User: An exposed tryptophan sits on a helix of POP5, a protein subunit of ribonuclease P/MRP, here from Hypocreales. How does a 78-residue minibinder fit the surface around it?

The target is: MVRIKERYLLVNIVYPPEATSRASSKVPDLVVHRQPTIERLTPQALLKAIRTEAALLFGDYGAGALEGHLTVKYLSLATSTFILRCSRAHYQILWASLTFMDRVPVKDGRPCIFRVVRRSLI

The starting binder is: AEEILKRITKRLKKYPFERLILVLENLIEMLKRYNNNELIKTIIKIIIKILEKKSKKSGESPYEIKKSIKIFKKIIKA

Predicted complex (target, then binder):
């Protein structure tokens, strides 16, 4: 019997108001308030960026710590929401890495904030 | 360890005030659940110093900073 002590993190991608485009001068306040992720963010790109940030913050130790158990369980660009699964032992490294990521991890990604909402899911 | 803290401090100094508050809140929430991480405690102390300097320039001392500092001080005493 394998006992895996894992944590799930619910993360919102929050965009500052000035990151919203006004190319068509008719952008309503409701559209500005609701901000989906328009970039082509994939689970693979997300995981690579998180491991890169962990390496920047904690060196090879941090990147190695997240390698084995970090997975994306859910990613919705329409709601700018994703769920990560990680080992309990490395939960703090993951949370710190998300905290310091400052843009959508794709080419020309918008500035954003990765806000950990709660880990109430099991 | 000191090289990591220098790198983090340089990045934090570039963050706008609102982002620093969100980072602070996230780290304090983590510490409430895992209060034995000395690196996180040190990072929080650095963020508080930066926020106090920025708050002095703006002339504002947001209630959320004071609340977060109070919570942090309770955690490190335990």
């Amino acid at each position: 019997m394998v006992r895996i002590k894992e944590r799930y993190l619910l993360v919102n991608i929050v965009y500052p108001p000035e990151a919203t485009s006004r190319a068509s001068s008719k952008v309503p306040d409701l559209v500005v308030h609701r901000q989906p992720t328009i970039e082509r963010l994939t689970p693979q790109a997300l995981l690579k960026a998180i491991r890169t940030e962990a390496a920047l913050l904690f060196g090879d130790y941090g990147a190695g710590a997240l390698e084995g158990h970090l997975t994306v369980k859910y990613l919705s660009l329409a709601t700018s929401t994703f769920i990560l699964r990680c080992s309990r032992a490395h939960y703090q490294i993951l949370w710190a890495s998300l905290t310091f990521m400052d843009r959508v991890p794709v080419k020309d990604g918008r500035p954003c904030i990765f806000r950990v909402v709660r880990r109430s899911l099991i | 360890a000191e090289e990591i803290l220098k790198r983090i401090t340089k990045r934090l100094k570039k963050y706008p005030f609102e982002r620093l508050i969100l980072v602070l809140e996230n780290l304090i929430e983590m510490l409430k659940r895992y209060n034995n991480n000395e690196l996180i405690k040190t990072i929080i102390k650095i963020i508080i110093k930066i926020l106090e300097k920025k708050s002095k320039k703006s002339g504002e001392s947001p209630y959320e900073i004071k609340k977060s500092i109070k919570i942090f001080k309770k955690i490190i005493k335990a």

Reply: That tryptophan is Trp95. The binder's second helix runs along it and the target's Gln92, Thr99 and Phe100, while its first helix meets Glu53, Leu57 and Phe100. Every structure and binding effect here is a computed estimate that only experiments could confirm.

User: What does R19V do? The binder's Arg19 hydrogen-bonds to the backbone of the target's Met101 and Cys112 and touches Asp102 and Ile113.

Reply: It is expected to hurt, so the start remains the working design. The binder can no longer be placed reliably, probably because valine is short and its side chain has no hydrogen-bond donor for that backbone.

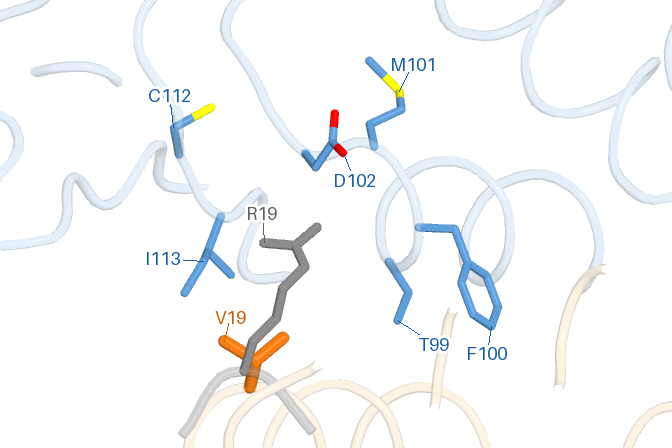
R19V, laid onto the earlier pose near the target's Met101, Asp102 and Cys112, with the old side chain gray, the new one orange and target residues blue. These views use one predicted model apiece and draw its polar contacts as dashes; the text goes by what most predictions agree on, which may be fewer bonds.

User: And L22F/N26E? On the binder's second helix, Leu22 rests on the target's Ile113, and Asn26 on its Thr99.

Reply: This pair is expected to help, and it becomes the working design. Phe22 spans the target's Thr99, Ile113 and Arg115. Glu26 keeps Thr99, hydrogen-bonds to Trp95 and forms a salt bridge with Arg118. A broader ring and a complementary charge both seem useful, though their shares cannot be separated.

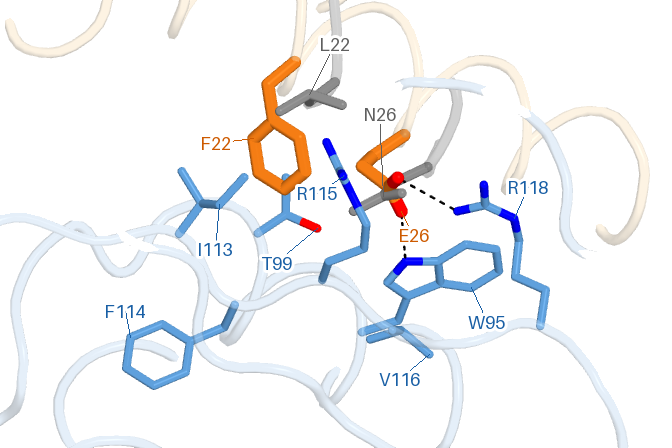
L22F/N26E with the target's Trp95, Thr99, Ile113, Arg115 and Arg118.

User: What about R7L/E29R/K67F? The binder's Arg7 hydrogen-bonds to the backbone of the target's Leu56, Glu29 lies against Trp95 and Arg118, and Lys67 has no lasting contact.

Reply: Together they are expected to hurt and are dropped. Neither Leu7 nor Phe67 engages the target. Arg29 keeps Trp95 but approaches the target's Arg115, and the binder's Glu26 loses its salt bridge. Charge repulsion may contribute, as may the missing backbone bond.

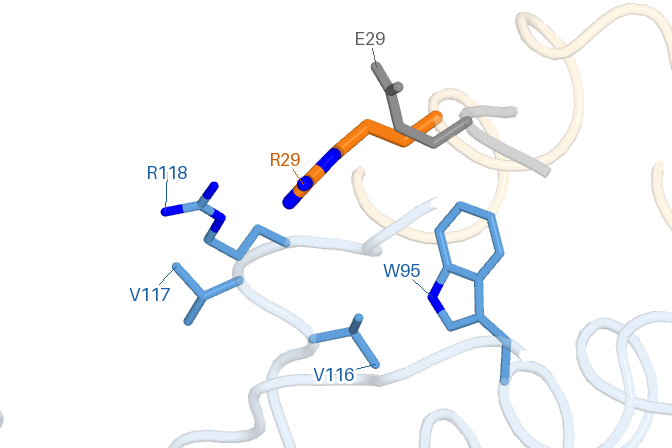
E29R with the target's Trp95 and Arg118.

User: How does I4A/R19K compare? The binder's Ile4 touches the target's Leu57 and Phe58, while Arg19 now bonds to the backbone of Thr99, Phe100, Met101 and Cys112.

Reply: Little change is expected, so the working design stands. Ala4 only grazes the target's Leu56, but Lys19 retains backbone bonds to Thr99 and Met101. Unlike valine, lysine is long and positive, which probably lets it stand in for arginine.

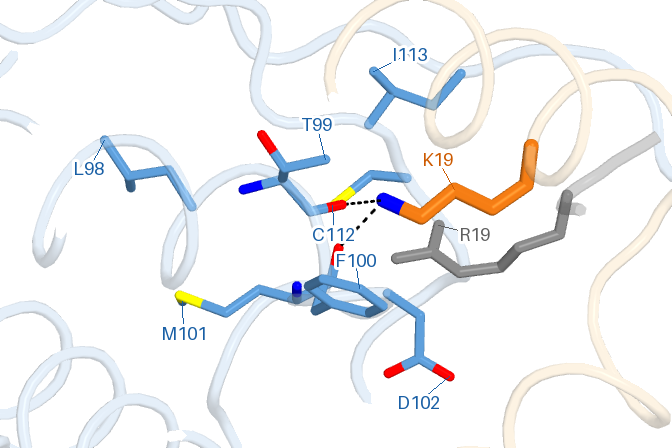
R19K with the target's Thr99, Met101 and Asp102.

User: Consider V23I/M30I/Y34G/N37H. The binder's Val23 touches the target's Thr99 and Phe100, and Met30 touches Trp95 and Ala96. In the following loop, Tyr34 lies on Tyr91 and Gln92, and Asn37 hydrogen-bonds to Gln92.

Reply: The set is expected to help and is carried forward. Ile23 keeps the same partners, while Ile30 adds Gln92, including a hydrogen bond through its backbone. Gly34 and His37 make only faint contact, but the backbones of the binder's Arg33 and Asn35 now bond to Tyr91 and Gln92 respectively. Losing the bulky tyrosine may let the loop settle closer, although no mutation is isolated.

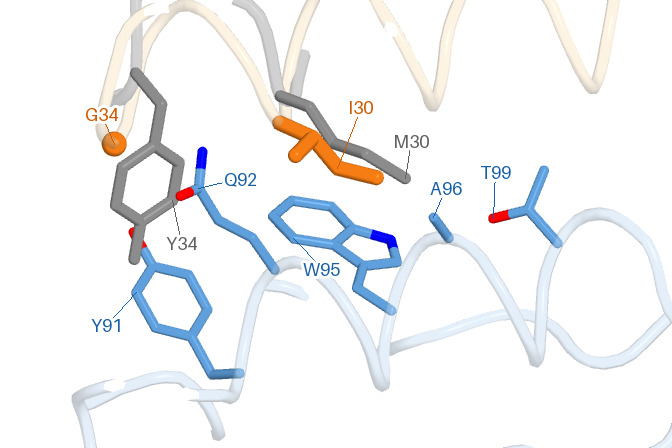
M30I and Y34G with the target's Tyr91, Gln92, Trp95 and Ala96.

User: And N35Q, where the binder's Asn35 has that backbone bond to the target's Gln92?

Reply: No real difference is expected, and Asn35 stays. Gln35 makes the same bond, so a slightly longer side chain presumably adds nothing.

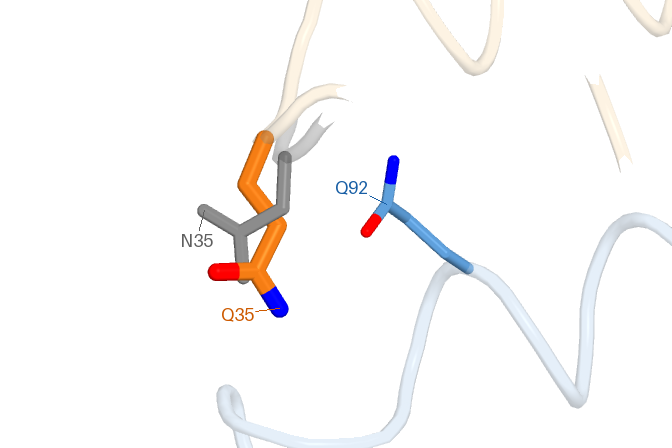
N35Q with the target's Gln92.

User: What happens with I4M/F22I? In the working design, Ile4 just brushes the target's Leu56, Leu57 and Gly59, and Phe22 sits on Ile113.

Reply: Those mutations are expected to hurt, so neither is kept. Met4 settles onto the target's Leu57 and Phe58, and Ile22 still meets Ile113. However, the binder's Ile40 leaves Phe58, and its Tyr15 loses a bond to Asp102. The smaller side chain at 22 may be responsible, but the contacts do not settle it.

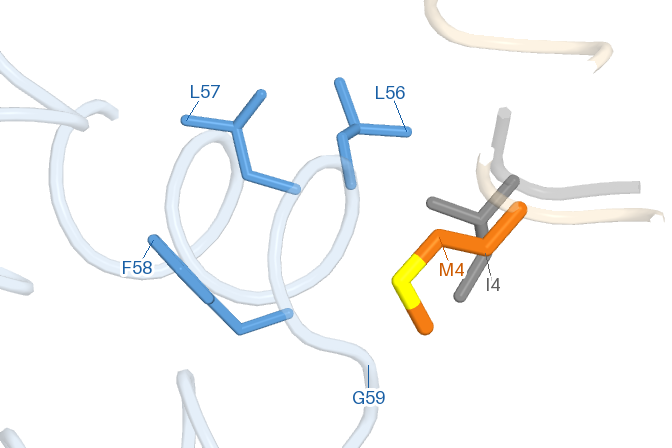
I4M with the target's Leu56, Leu57, Phe58 and Gly59.

User: What about Y15M? The binder's Tyr15, in the loop after its first helix, hydrogen-bonds to the target's Asp102.

Reply: This mutation is expected to help and joins the working design. Met15 gives up the bond and lies against the target's Phe100, although the binder's Leu27 loses touch with that ring. Flexible, nonpolar cover for Phe100 appears to be worth more here than a polar bond competing with water.

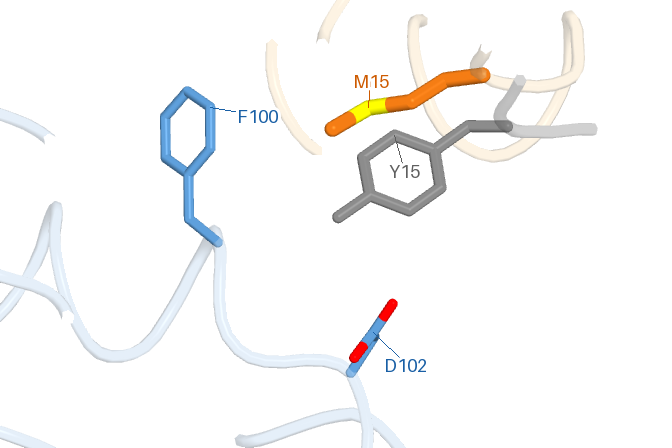
Y15M with the target's Phe100 and Asp102.

User: And R19A/F22G/I30V? The binder's Arg19 bonds to the target backbone from Thr99 to Met101, Phe22 covers Thr99 and Ile113, and Ile30 meets Gln92, Trp95 and Ala96.

Reply: The combination is expected to hurt badly and is discarded. No dependable binding arrangement emerges. Side chains shrink all along the second helix, and glycine may also destabilize it. The loss of Arg19 is a likely contributor, given R19V.

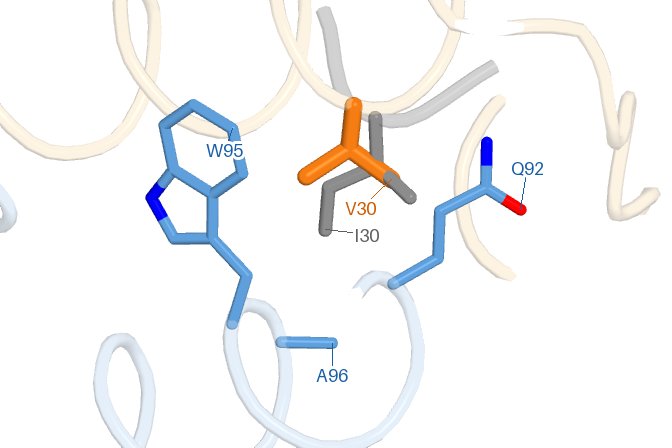
I30V with the target's Gln92, Trp95 and Ala96.

User: What does P62S do? The binder's Pro62, in its fourth helix, has no persistent target contact.

Reply: It is expected to be about neutral and is not adopted. Ser62 also stays clear of the target, which probably explains the result, although the binder's Leu27 regains Phe100.

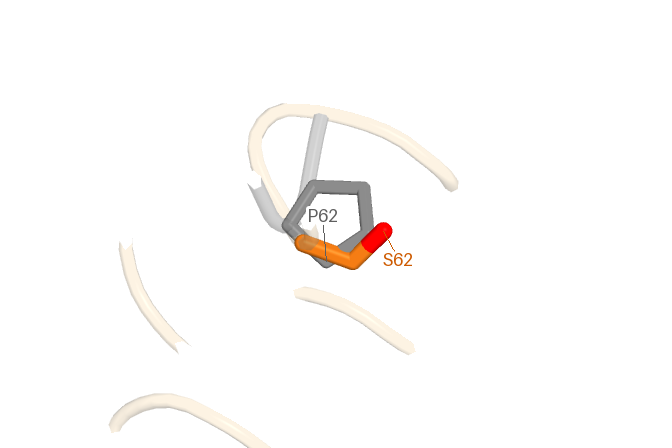
P62S, with no target residue close enough to draw.

User: How about E26K/L31Y? The binder's Glu26 bonds to the target's Trp95, touches Thr99 and pairs with Arg118, while Leu31 skims Gln92.

Reply: Expect this pair to hurt; the working design is unchanged. Lys26 retains only Thr99, and Tyr31 does no more than leucine did. The charge reversal is the likelier cause, since lysine cannot accept tryptophan's hydrogen bond or pair with arginine.

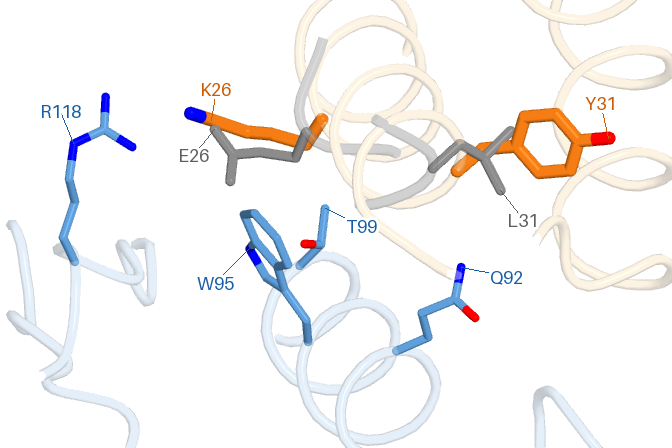
E26K/L31Y with the target's Gln92, Trp95, Thr99 and Arg118.

User: Then R11Y/F22Y/E26S/E29Q? The binder's Arg11 forms a salt bridge with the target's Glu53 and both touches Phe100 and bonds to its backbone. Phe22 covers Thr99 and Ile113, while Glu26 and Glu29 both meet Trp95 and Arg118.

Reply: These are expected to hurt severely and are left behind. Tyr11 hardly reaches its partners, Tyr22 keeps only Ile113, Ser26 keeps only Thr99, and Gln29 just grazes Trp95. Losing salt bridges to both Glu53 and Arg118 plausibly explains much of the drop.

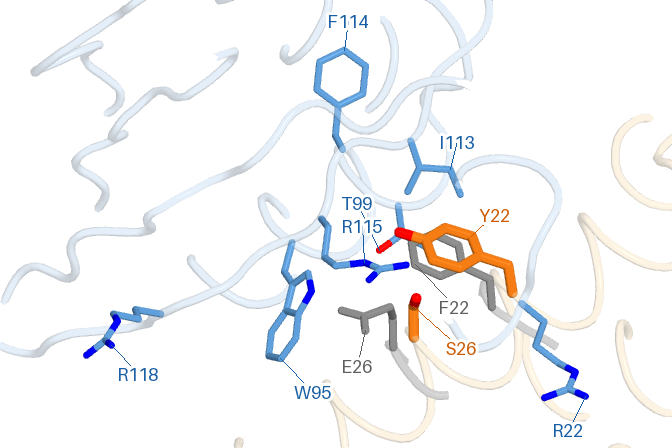
F22Y and E26S with the target's Trp95, Thr99, Ile113 and Arg118.

User: And I8M/F22T/E26H/H37I? The binder's Ile8 touches the target's Leu57, and His37 touches Phe58. Phe22 still covers Thr99 and Ile113, and Glu26 bonds to Trp95 and Arg118.

Reply: A large loss is expected here too, so none is kept. Met8 adds the target's Phe100 and Ile37 moves to Gln92, but Thr22 loses Thr99 and His26 loses both polar bonds. The new nonpolar contacts apparently cannot offset a weakened second helix interface.

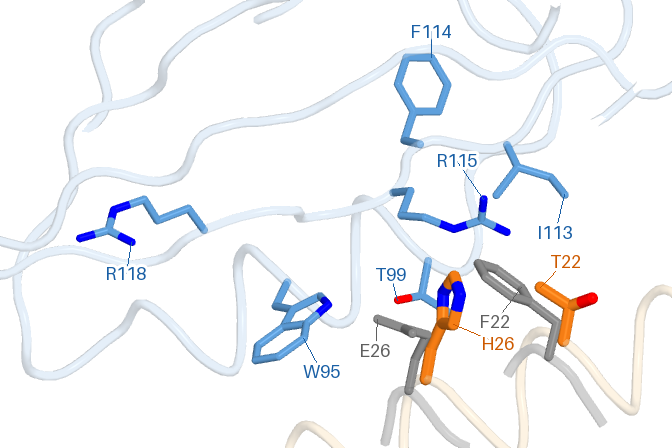
F22T and E26H with the target's Trp95, Thr99, Ile113 and Arg118.

User: What of F22Y/E26I/N35W/L39Y? The binder's Phe22 and Glu26 start with those same partners, Asn35 has its backbone bond to the target's Gln92, and Leu39, on the third helix, touches Phe58.

Reply: Overall they are expected to hurt and are set aside. Tyr22 keeps the ring's contacts, Trp35 reaches the target's Phe58, Gln92 and Ile93, and Tyr39 adds a bond to the Leu57 backbone. Ile26 touches Trp95 and Thr99 but makes no polar bonds, which may outweigh the added contact.

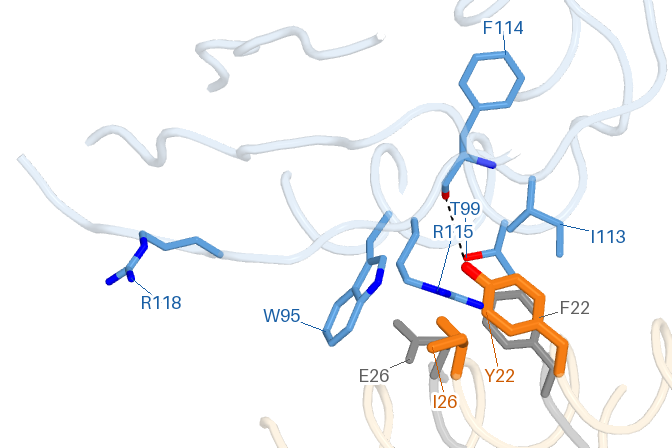
F22Y and E26I with the target's Trp95, Thr99, Ile113 and Arg118.

User: How does L12M/R33W fare? The binder's Leu12 touches the target's Phe100. Arg33 lies against Trp95, Arg118 and Leu121, with backbone-mediated bonds to Tyr91 and Arg118.

Reply: The pair is expected to hurt and is not retained. Met12 keeps Phe100. Trp33 keeps Tyr91 and Trp95 and reaches Arg119, but the binder's residues 26, 29 and 33 all lose Arg118. The bulky ring may disturb that polar cluster without supplying a replacement.

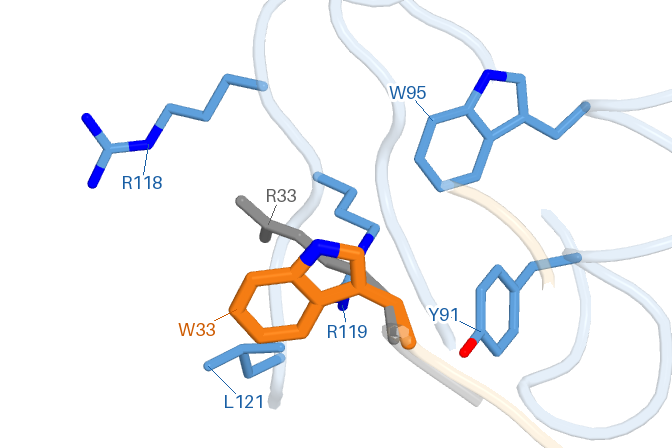
R33W with the target's Tyr91, Trp95, Arg118, Arg119 and Leu121.

User: And A1S/R33E/N35G? The binder's Ala1 has no stable contact, Arg33 again meets the target's Tyr91, Trp95, Arg118 and Leu121, and Asn35 bonds to Gln92 through its backbone.

Reply: This set is expected to help and becomes the working design. Glu33 hydrogen-bonds to the target's Tyr91, touches Trp95 and forms a salt bridge with Arg119. Ser1 and Gly35 stay off the target, but the binder's Gly34 and His37 now bond to Gln92. The binder's Glu26 loses its Arg118 bridge, so the gain may reflect a better charge match at 33, a rearranged loop, or both.

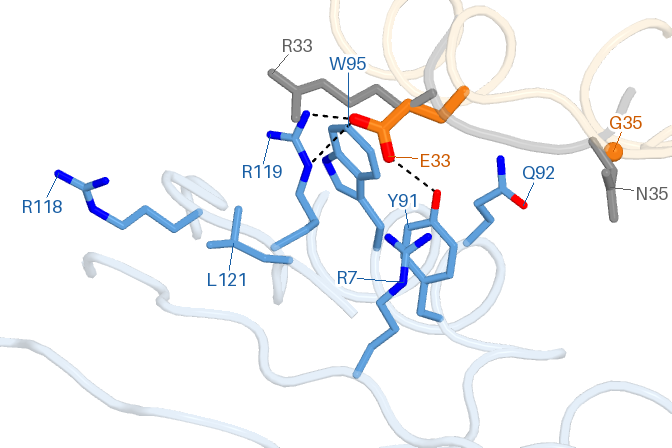
R33E and N35G with the target's Tyr91, Gln92, Trp95 and Arg119.

User: Which design comes out best overall?

Reply: That last one, which is expected to bind far better than the start and has a confidently modelled interface. It carries A1S/Y15M/L22F/V23I/N26E/M30I/R33E/Y34G/N35G/N37H.

Its sequence is: SEEILKRITKRLKKMPFERLIFILEELIEILKEGGNHELIKTIIKIIIKILEKKSKKSGESPYEIKKSIKIFKKIIKA

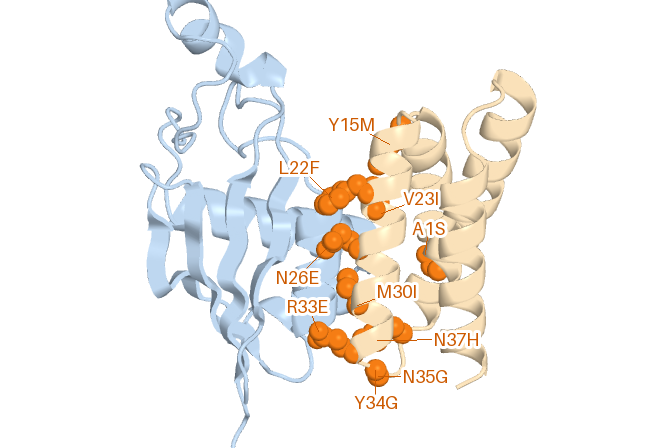
The whole final complex, with the target pale blue, the binder pale orange and side chains that differ from the start as orange spheres.

User: So what does this target want from a binder?

Reply: The predictions favor nonpolar cover for the target's Phe100 from the binder's Leu12, Met15 and Ile23, with Phe22 over Thr99 and Ile113, and Ile30 against Trp95 and Ala96. Binder position 19 suits a long, positive donor that reaches the target backbone, and Arg11 supplies a partner for the target's Glu53.

Near the target's Trp95, Arg118 and Arg119, they favor glutamates at binder positions 26, 29 and 33, followed by a glycine-containing loop that approaches Gln92. They argue against short nonpolar residues at 19, a smaller residue at 22, positive charge at 26 or 29, and replacing Glu26 just to add nonpolar contact. Most of these preferences come from grouped mutations, so the evidence for individual positions is clearest at 15 and 19.